# Interface mutations in a minibinder against a Gordonia DUF4189 protein

The target was a DUF4189 domain-containing protein from Gordonia. Its binding site consisted mainly of β-strands rich in aromatic residues and arginines, bordered by loops and helices.

Target sequence: MSMKRLIASVGIAAGLITTGAVAPTTPTADAAGTWGAIAWAYNGRAAGGYGSSTPGPAIREAKRRCGPQCGYFTFHDSCGAIAYQFSYGYNERRTRIARVWGYPSHRSARQAARNRLGWVTRVNSVCSWG

Starting 84-residue minibinder: NYYYELKKKYPGAPPRSLRRAARYLREARRSGSRRARRRAAEAAAVELHNPPPSSGGRPRAQVEEFNLSGEDLDEFIYLLLSIN

The two are predicted to dock like this:
């Protein structure tokens, strides 16, 4: 049963596929620079927002997709990423999280997040331009 | 008062984030459900680890660890306040 179906579809799963990289068609933010945001939760859910001239709209979109209790971070004219490392001991789940921002590309942001953890269960990236 | 303790530990955090985190910690302390207490504590931890909007050009990173299983909730809240 999935009471969260609508939220999950907006969040596009915690393994967020917003790296789906179609050339952006919204040039209006280019003149003033653009903001991106990643919203996140400790359970691995993450979502992005981008393409806005101020941080607020990107944050709101990311949180709308991720959920009301999600945290966030922002970046200007750059890319960010979040990576998770889930490991399980006898009676515990350990969660390590790397958040990076200020990177020039999706790949560099994701690689930086991976490098901080050594190995990752999931990693997602967002660039302010898409 | 969680707000005051949090402000001492996170002096650069926005007041809104401190208020939300303090509220979540109070909720965690009062909850009768282990699951609800854990969720509230997680939400507080999230609020306390939100960096300010990035205005600098240099790449930045932040890493944190969060252990959810087996621990006494009071010890978990204590760890959040002490930041280690």
């Amino acid at each position: 049963m999935s009471m969260k179906r609508l939220i999950a579809s907006v969040g596009i799963a915690a393994g967020l596929i917003t790296t789906g990289a179609v050339a952006p068609t919204t040039p209006t933010a280019d003149a003033a620079g653009t903001w991106g945001a990643i919203a996140w939760a400790y359970n691995g859910r993450a979502a992005g927002g981008y393409g806005s001239s101020t941080p607020g709209p990107a944050i709101r979109e990311a949180k709308r997709r991720c959920g009301p209790q999600c945290g966030y971070f922002t970046f200007h004219d750059s890319c960010g990423a979040i990576a998770y490392q889930f490991s399980y001991g006898y009676n515990e789940r350990r969660t390590r999280i790397a958040r990076v921002w200020g990177y020039p590309s999706h790949r560099s942001a994701r690689q930086a997040a991976r490098n901080r953890l050594g190995w990752v269960t999931r990693v997602n990236s967002v660039c302010s331009w898409g | 008062n969680y707000y005051y303790e949090l402000k001492k530990k996170y002096p650069g955090a926005p007041p809104r984030s401190l208020r939300r985190a303090a509220r979540y910690l109070r909720e965690a302390r009062r909850s009768g459900s282990r699951r609800a207490r854990r969720r509230a504590a997680e939400a507080a931890a999230v609020e306390l680890h939100n960096p300010p909007p990035s205005s600098g050009g240099r790449p930045r990173a932040q890493v944190e660890e969060f252990n959810l299983s087996g621990e006494d909730l009071d010890e978990f809240i204590y760890l959040l306040l002490s930041i280690n």

Binding was never measured, and all structures and outcomes described here are computational predictions. Each mutant was made from the working design, the best up to that point. Residues belong to the binder unless assigned to the target.

Initially, the binder's third helix lay against target Trp40, Tyr42 and Gln69. A long loop led from this helix to a strand, which paired with the target's backbone between Arg93 and Arg99.

## The long loop and adjoining strand

The first mutant, Ser54Arg/Asn67Ser, altered a loop serine that grazed target Thr74 and Trp101 and a strand asparagine that grazed target Glu92, Arg93 and Arg94. The prediction was essentially no effect on binding, and the pair was not kept. Arg54 made a backbone hydrogen bond to target Thr74 and rested against Trp101, while Ser67 only brushed target Thr95. Arg20 also moved away from the like-charged target Lys63, but these changes apparently brought no net benefit.

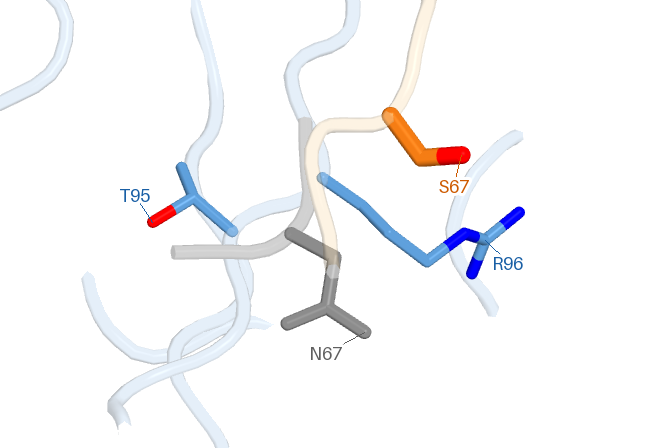
Asn67Ser near target Thr95 and Arg96, with the old binder overlaid on the new pose; the old side chain is gray, the new one orange and target residues blue. Throughout, dashed lines are the polar contacts of just the one model drawn; only those that persist from model to model count as bonds in the text.

Ser54Asp placed a negative charge at the same lightly engaged loop position. Against the working design, it roughly tied on predicted affinity and was set aside. Asp54 found no lasting partner, suggesting that this position contributed little.

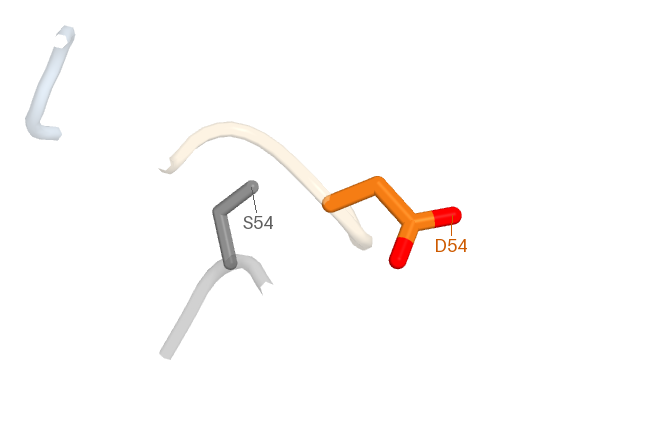
Ser54Asp, with the old binder overlaid on the new pose and no target residue close enough to draw.

Pro51Phe replaced a loop proline in marginal contact with target Arg99. It was predicted to be detrimental to binding and was dropped. The binder could no longer be placed reliably, so the cause was uncertain, although the aromatic ring may have fitted poorly.

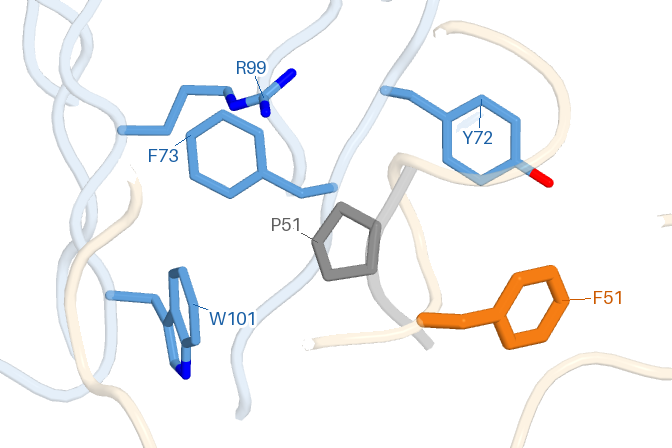
Pro51Phe with target Tyr72, Phe73, Arg99 and Trp101.

Ser54Trp/Gln62Met changed the peripheral serine together with a strand glutamine that lay against target Trp101 and hydrogen-bonded to target Arg99 through backbone and side chain. The mutant was expected to bind more weakly and was discarded. Its placement was uncertain. Losing the glutamine's polar tip may have mattered, but the effects of the two mutations could not be separated.

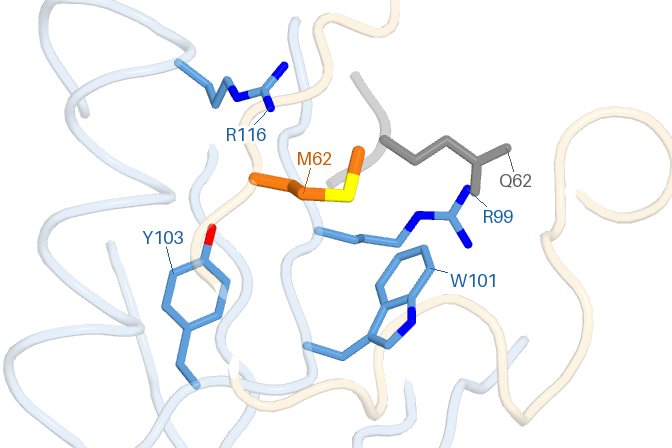
Gln62Met, overlaid on the earlier pose, with target Arg99, Trp101, Tyr103 and Arg116.

## The third helix and the start of the loop

Glu42Asn shortened a helix residue that leaned on target Tyr42. With this mutation, the complex was predicted to form less readily, so glutamate stayed. No dependable binding geometry emerged; asparagine was possibly too short to cover the tyrosine ring.

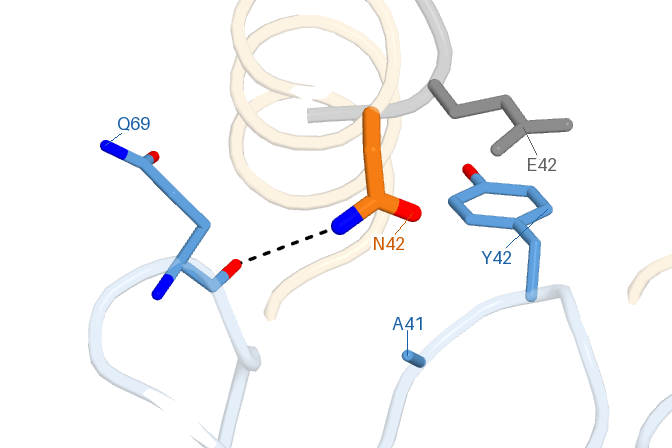
Glu42Asn with target Ala41, Tyr42 and Gln69.

Ala45Leu/Pro51Ile changed a helix alanine packed against target Tyr42 and the loop proline near target Arg99. The mutant showed better predicted binding and became the working design. Leu45 scarcely reached target Tyr42, whereas Ile51 paired its backbone with target Tyr72 and nestled against Phe73 and Trp101. Val46 also gained contact with target Cys70, and Pro53 with target Pro55. Unlike proline, isoleucine offers a backbone NH and a branched hydrophobic side chain, although this mutant alone could not assign the credit.

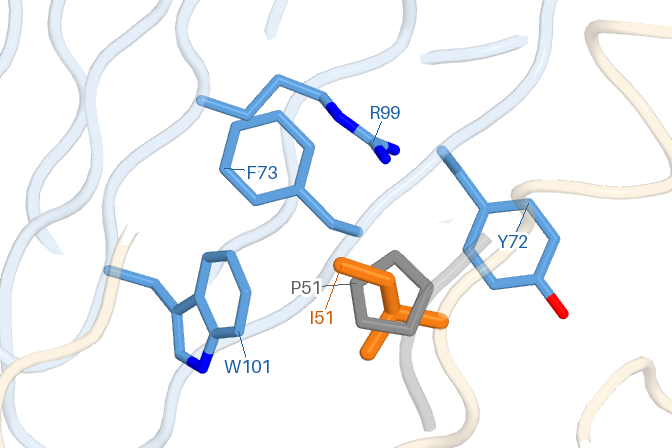
Pro51Ile with target Tyr72, Phe73, Arg99 and Trp101.

## Side chains along the strand and loop

Glu65Asp shortened a strand residue that formed a salt bridge with target Arg94 and lay against Arg96. The predicted verdict was little change in binding, and the mutation was not retained. Asp65 preserved both interactions, which probably explained the tie, although Ser55 lost contact with target Trp35.

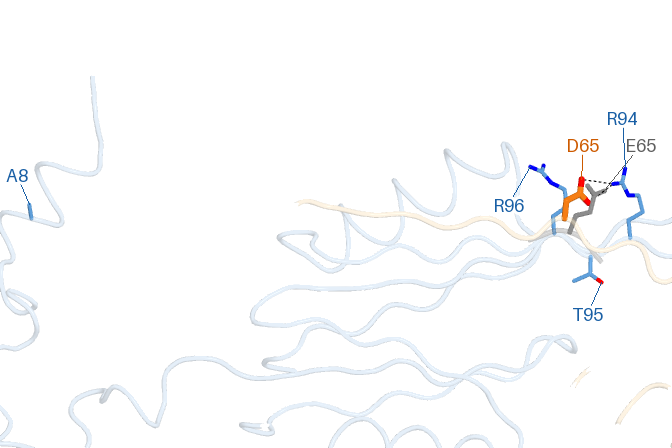
Glu65Asp with target Arg94, Thr95 and Arg96.

Ile51Pro restored the original proline while retaining Leu45, removing the residue that engaged target Tyr72, Phe73 and Trp101. Against the working design, it lost heavily on predicted affinity, and Ile51 stayed. The mutant had no well-defined position on the target. Leu45 was thus insufficient alone, and the earlier gain depended on Ile51, plausibly through its backbone hydrogen bond and packing.

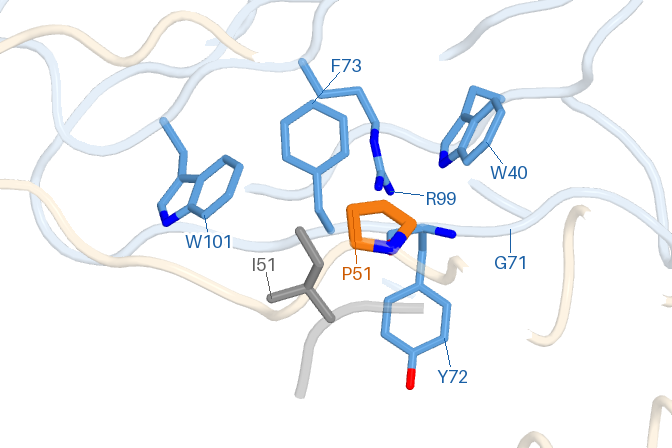
Ile51Pro, overlaid on the earlier pose, with target residues including Tyr72, Phe73 and Trp101.

Ile51Trp/Leu68Asp enlarged that same loop residue and put a charge at a strand position that then had no stable target contact. The combination was predicted to harm binding and was rejected. The binder shifted, and Trp51 made no persistent contact, while Asp68 packed and paired its backbone with target Arg93. Pro53 traded target Trp35 and Pro55 for Phe73, and Val46 left target Cys70. Together with Pro51Phe, this suggested that aromatics were too bulky at position 51, though Asp68 may have shared responsibility.

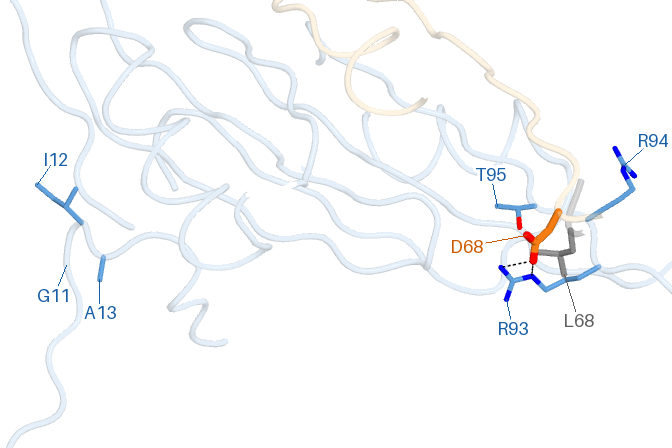
Leu68Asp with target residues including Arg93, Arg94 and Thr95.

Asn50Leu/Val63Thr replaced a loop asparagine hydrogen-bonded to the backbone of target Tyr72 and a strand valine packed against target Ala98 and Arg116. The mutant was expected to bind far more weakly and was abandoned. No trustworthy arrangement of the complex was obtained. Leucine cannot make the asparagine's side-chain hydrogen bond, and threonine adds polarity at a packing position; either or both could have caused the loss.

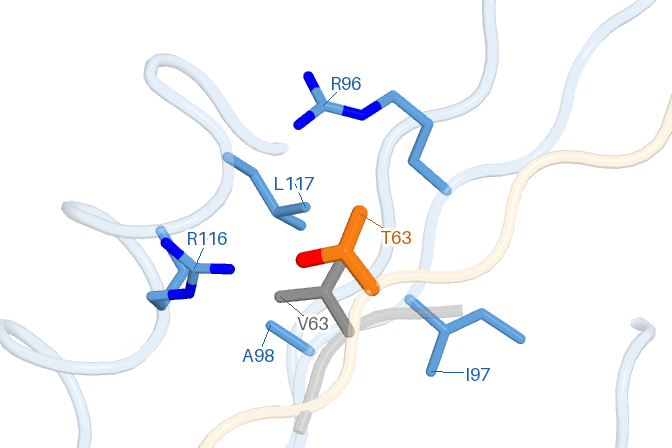
Val63Thr with target residues including Ala98, Arg116 and Leu117.

Glu65Trp exchanged the acidic partner of target Arg94 and Arg96 for a large aromatic residue. The complex was predicted to form about as readily, and Glu65 remained. Trp65 lay against target Arg116 and Leu68 reached target Tyr42, perhaps offsetting the missing salt bridge and the packing lost at Gln62 and Val63.

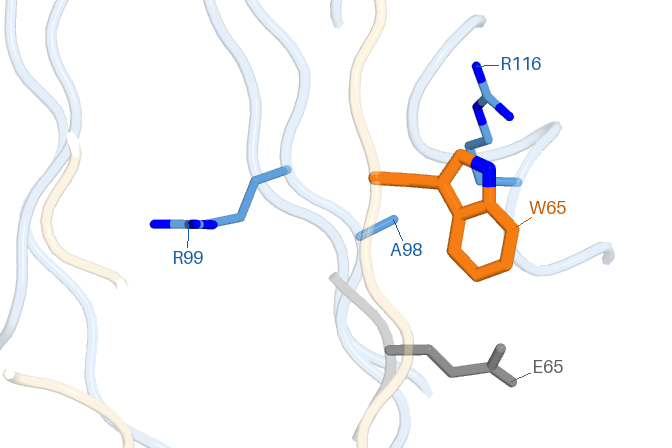
Glu65Trp with target Ala98, Arg99 and Arg116, the old binder overlaid on the new pose.

## The end of the third helix and the strand pairing

Glu47Gln neutralized a helix residue that had no consistent contact with the target. The mutant showed better modelled binding and became the working design. Gln47 hydrogen-bonded to the backbone of target Gln69 and Cys70, probably because its amide can donate to carbonyl oxygens, as a carboxylate cannot. The binder also shifted: Ile51 gained a backbone hydrogen bond to target Thr74, and Gln62 replaced Arg60 as the backbone partner of target Trp101.

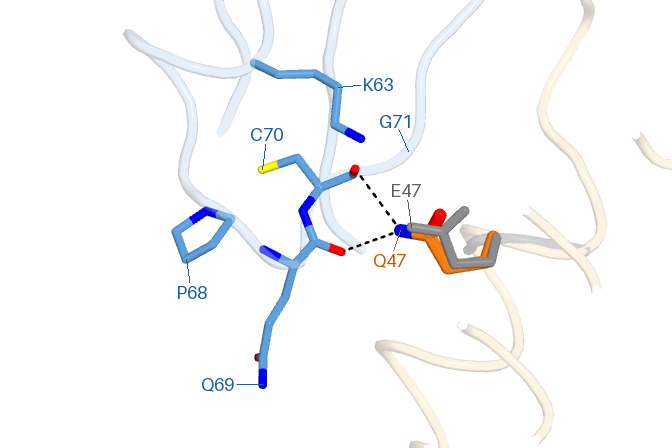
Glu47Gln with target residues including Pro68, Gln69 and Cys70.

Glu64Thr removed a strand glutamate that touched target Trp101 and held target Arg99 by backbone pairing and a salt bridge. The prediction indicated much the same binding, and the mutation was not adopted. In a shifted pose, Thr64 paired with target Ile97 and contacted Tyr42. The strand appeared able to slide along its partner, with new contacts making up for old ones.

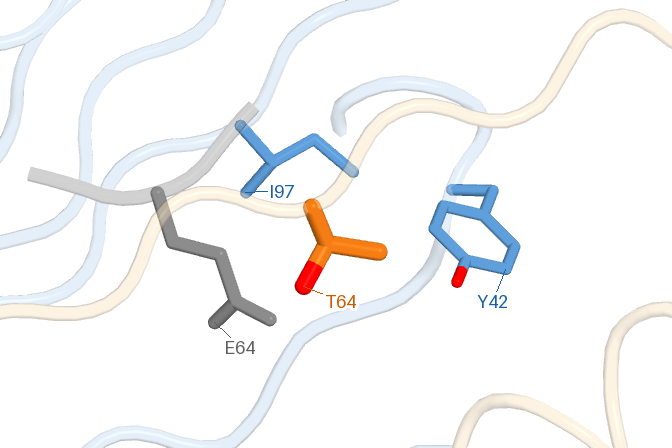
Glu64Thr with target Tyr42 and Ile97, the old binder overlaid on the new pose.

Gln62Glu added a charge to the strand residue now paired with and resting on target Trp101. It approximately matched the working design on predicted affinity and was not kept. The binder shifted so that Glu62 formed backbone and salt-bridge interactions with target Arg99 while still touching Trp101. Ile51 lost its backbone bonds to target Tyr72 and Thr74, which may have cancelled any electrostatic gain.

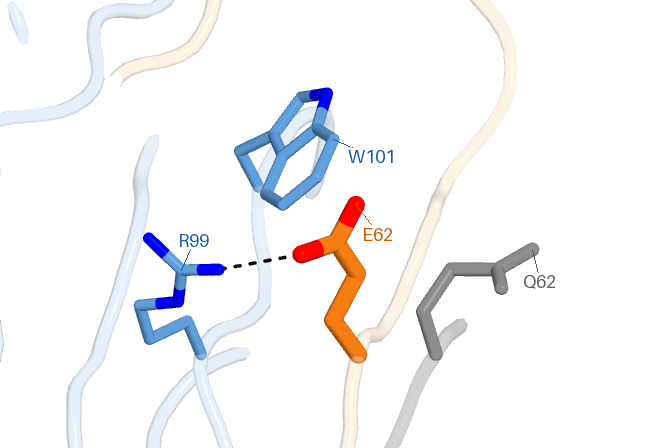
Gln62Glu with target Arg99 and Trp101, the old binder overlaid on the new pose.

## The strand and its flanking segments

Ala61Gly/Leu68Ile altered a loop alanine touching target Tyr103 and a strand leucine that engaged target Tyr42 and paired with Thr95. The combination was predicted to be roughly neutral for binding and was left out. Gly61 only skimmed target Trp101, while Ile68 kept target Tyr42 but lost the pairing with Thr95. New contacts from Arg58 to target Thr74 and Trp101 possibly balanced these losses and others at Gln62 and Glu65.

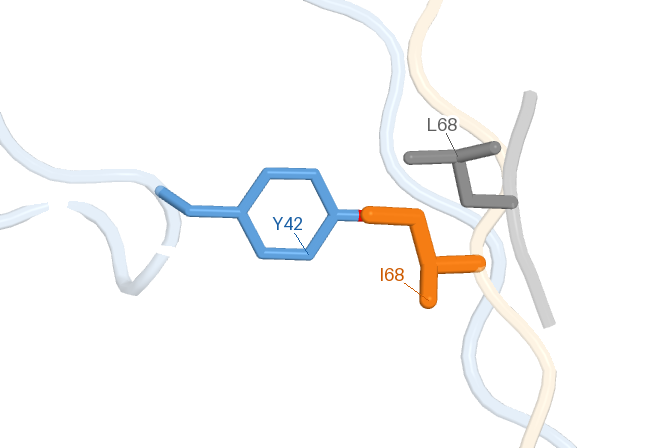
Leu68Ile with target Tyr42, the old binder overlaid on the new pose.

Glu42Arg/Ala61Asn/Glu64Gln/Gly70Leu spanned the interface. The first three positions contacted target Tyr42, Tyr103 and Arg99, respectively, while Gly70, in the fourth helix, hardly reached target Glu92 and Arg93. The mutant was expected to bind more tightly, and all four mutations were carried forward. Arg42 still lay on target Tyr42, consistent with a need for length rather than a particular charge. Asn61 added backbone bonds to target Trp101 and Gly102, Gln64 replaced the salt bridge to target Arg99 with a hydrogen bond, and Leu70 paired and packed with target Arg93. Longer backbone pairing at both ends of the strand was a plausible cause, but no individual mutation could be credited.

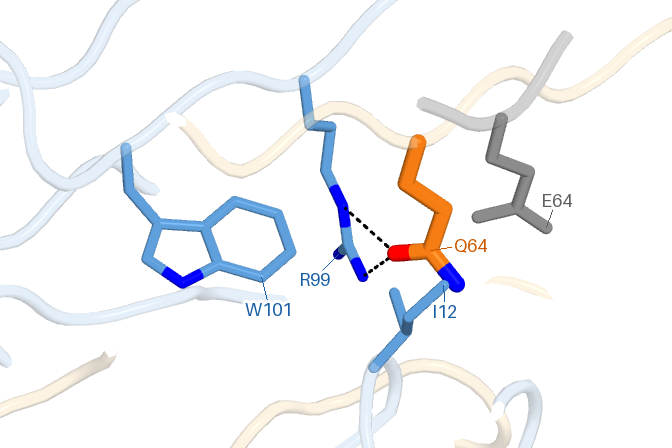
Glu64Gln with target Ile12, Arg99 and Trp101.

Phe66Leu reduced a strand side chain packed among target Trp40, Ile97 and Arg99. With this mutation, the complex was predicted to form more readily, and it was retained. Leu66 kept the contact with target Trp40 and the backbone pairing with Ile97 but gave up the other packing. The contacts did not explain the gain, although the smaller residue may have relieved crowding.

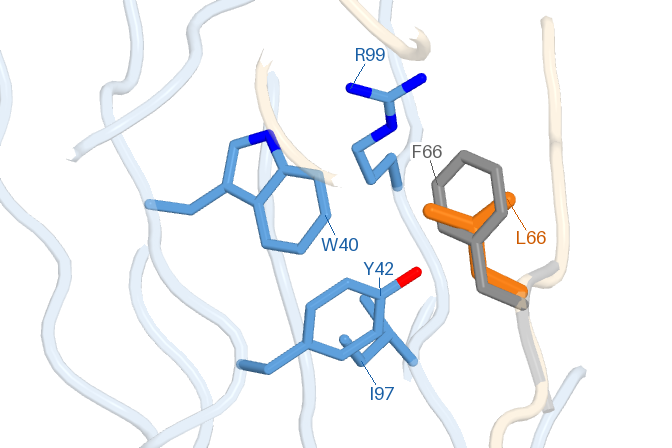
Phe66Leu with target Trp40, Tyr42, Ile97 and Arg99.

## The whole interface

The best design carried Glu42Arg/Ala45Leu/Glu47Gln/Pro51Ile/Ala61Asn/Glu64Gln/Phe66Leu/Gly70Leu. It was predicted to bind far better than the starting design, with a confidently modelled interface.

Final sequence: NYYYELKKKYPGAPPRSLRRAARYLREARRSGSRRARRRAARAALVQLHNIPPSSGGRPRNQVQELNLSLEDLDEFIYLLLSIN

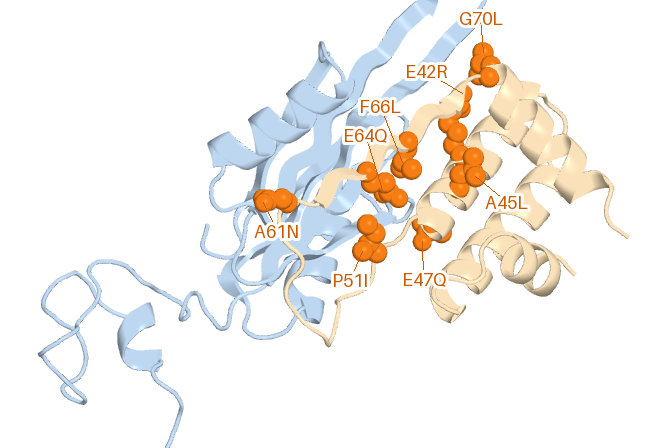
The final complex, with the target pale blue, the binder pale orange and side chains that differ from the start shown as orange spheres.

The predictions favored a binder whose residues 61 to 70 paired with the target's backbone from Arg93 to Gly102, while its third helix and loop held target Gln69 to Phe73. The clearest preferences were isoleucine at 51 against target Phe73 and Trp101, a hydrogen-bond-donating glutamine at 47, and leucine over phenylalanine at 66 beside target Trp40. A long side chain at 42 also appeared to suit target Tyr42. Support for Asn50, Asn61, Gln62, Val63, Gln64 and Leu70 came only from combined mutations.

The predictions disfavored proline or bulky aromatics at 51, asparagine at 42, and the pairs Asn50Leu/Val63Thr and Ser54Trp/Gln62Met. Position 65 tolerated very different residues, and position 54 accepted either charge. Despite the target's many arginines, adding acidic residues brought no predicted gain; backbone hydrogen bonding and well-sized aliphatic side chains appeared to matter more.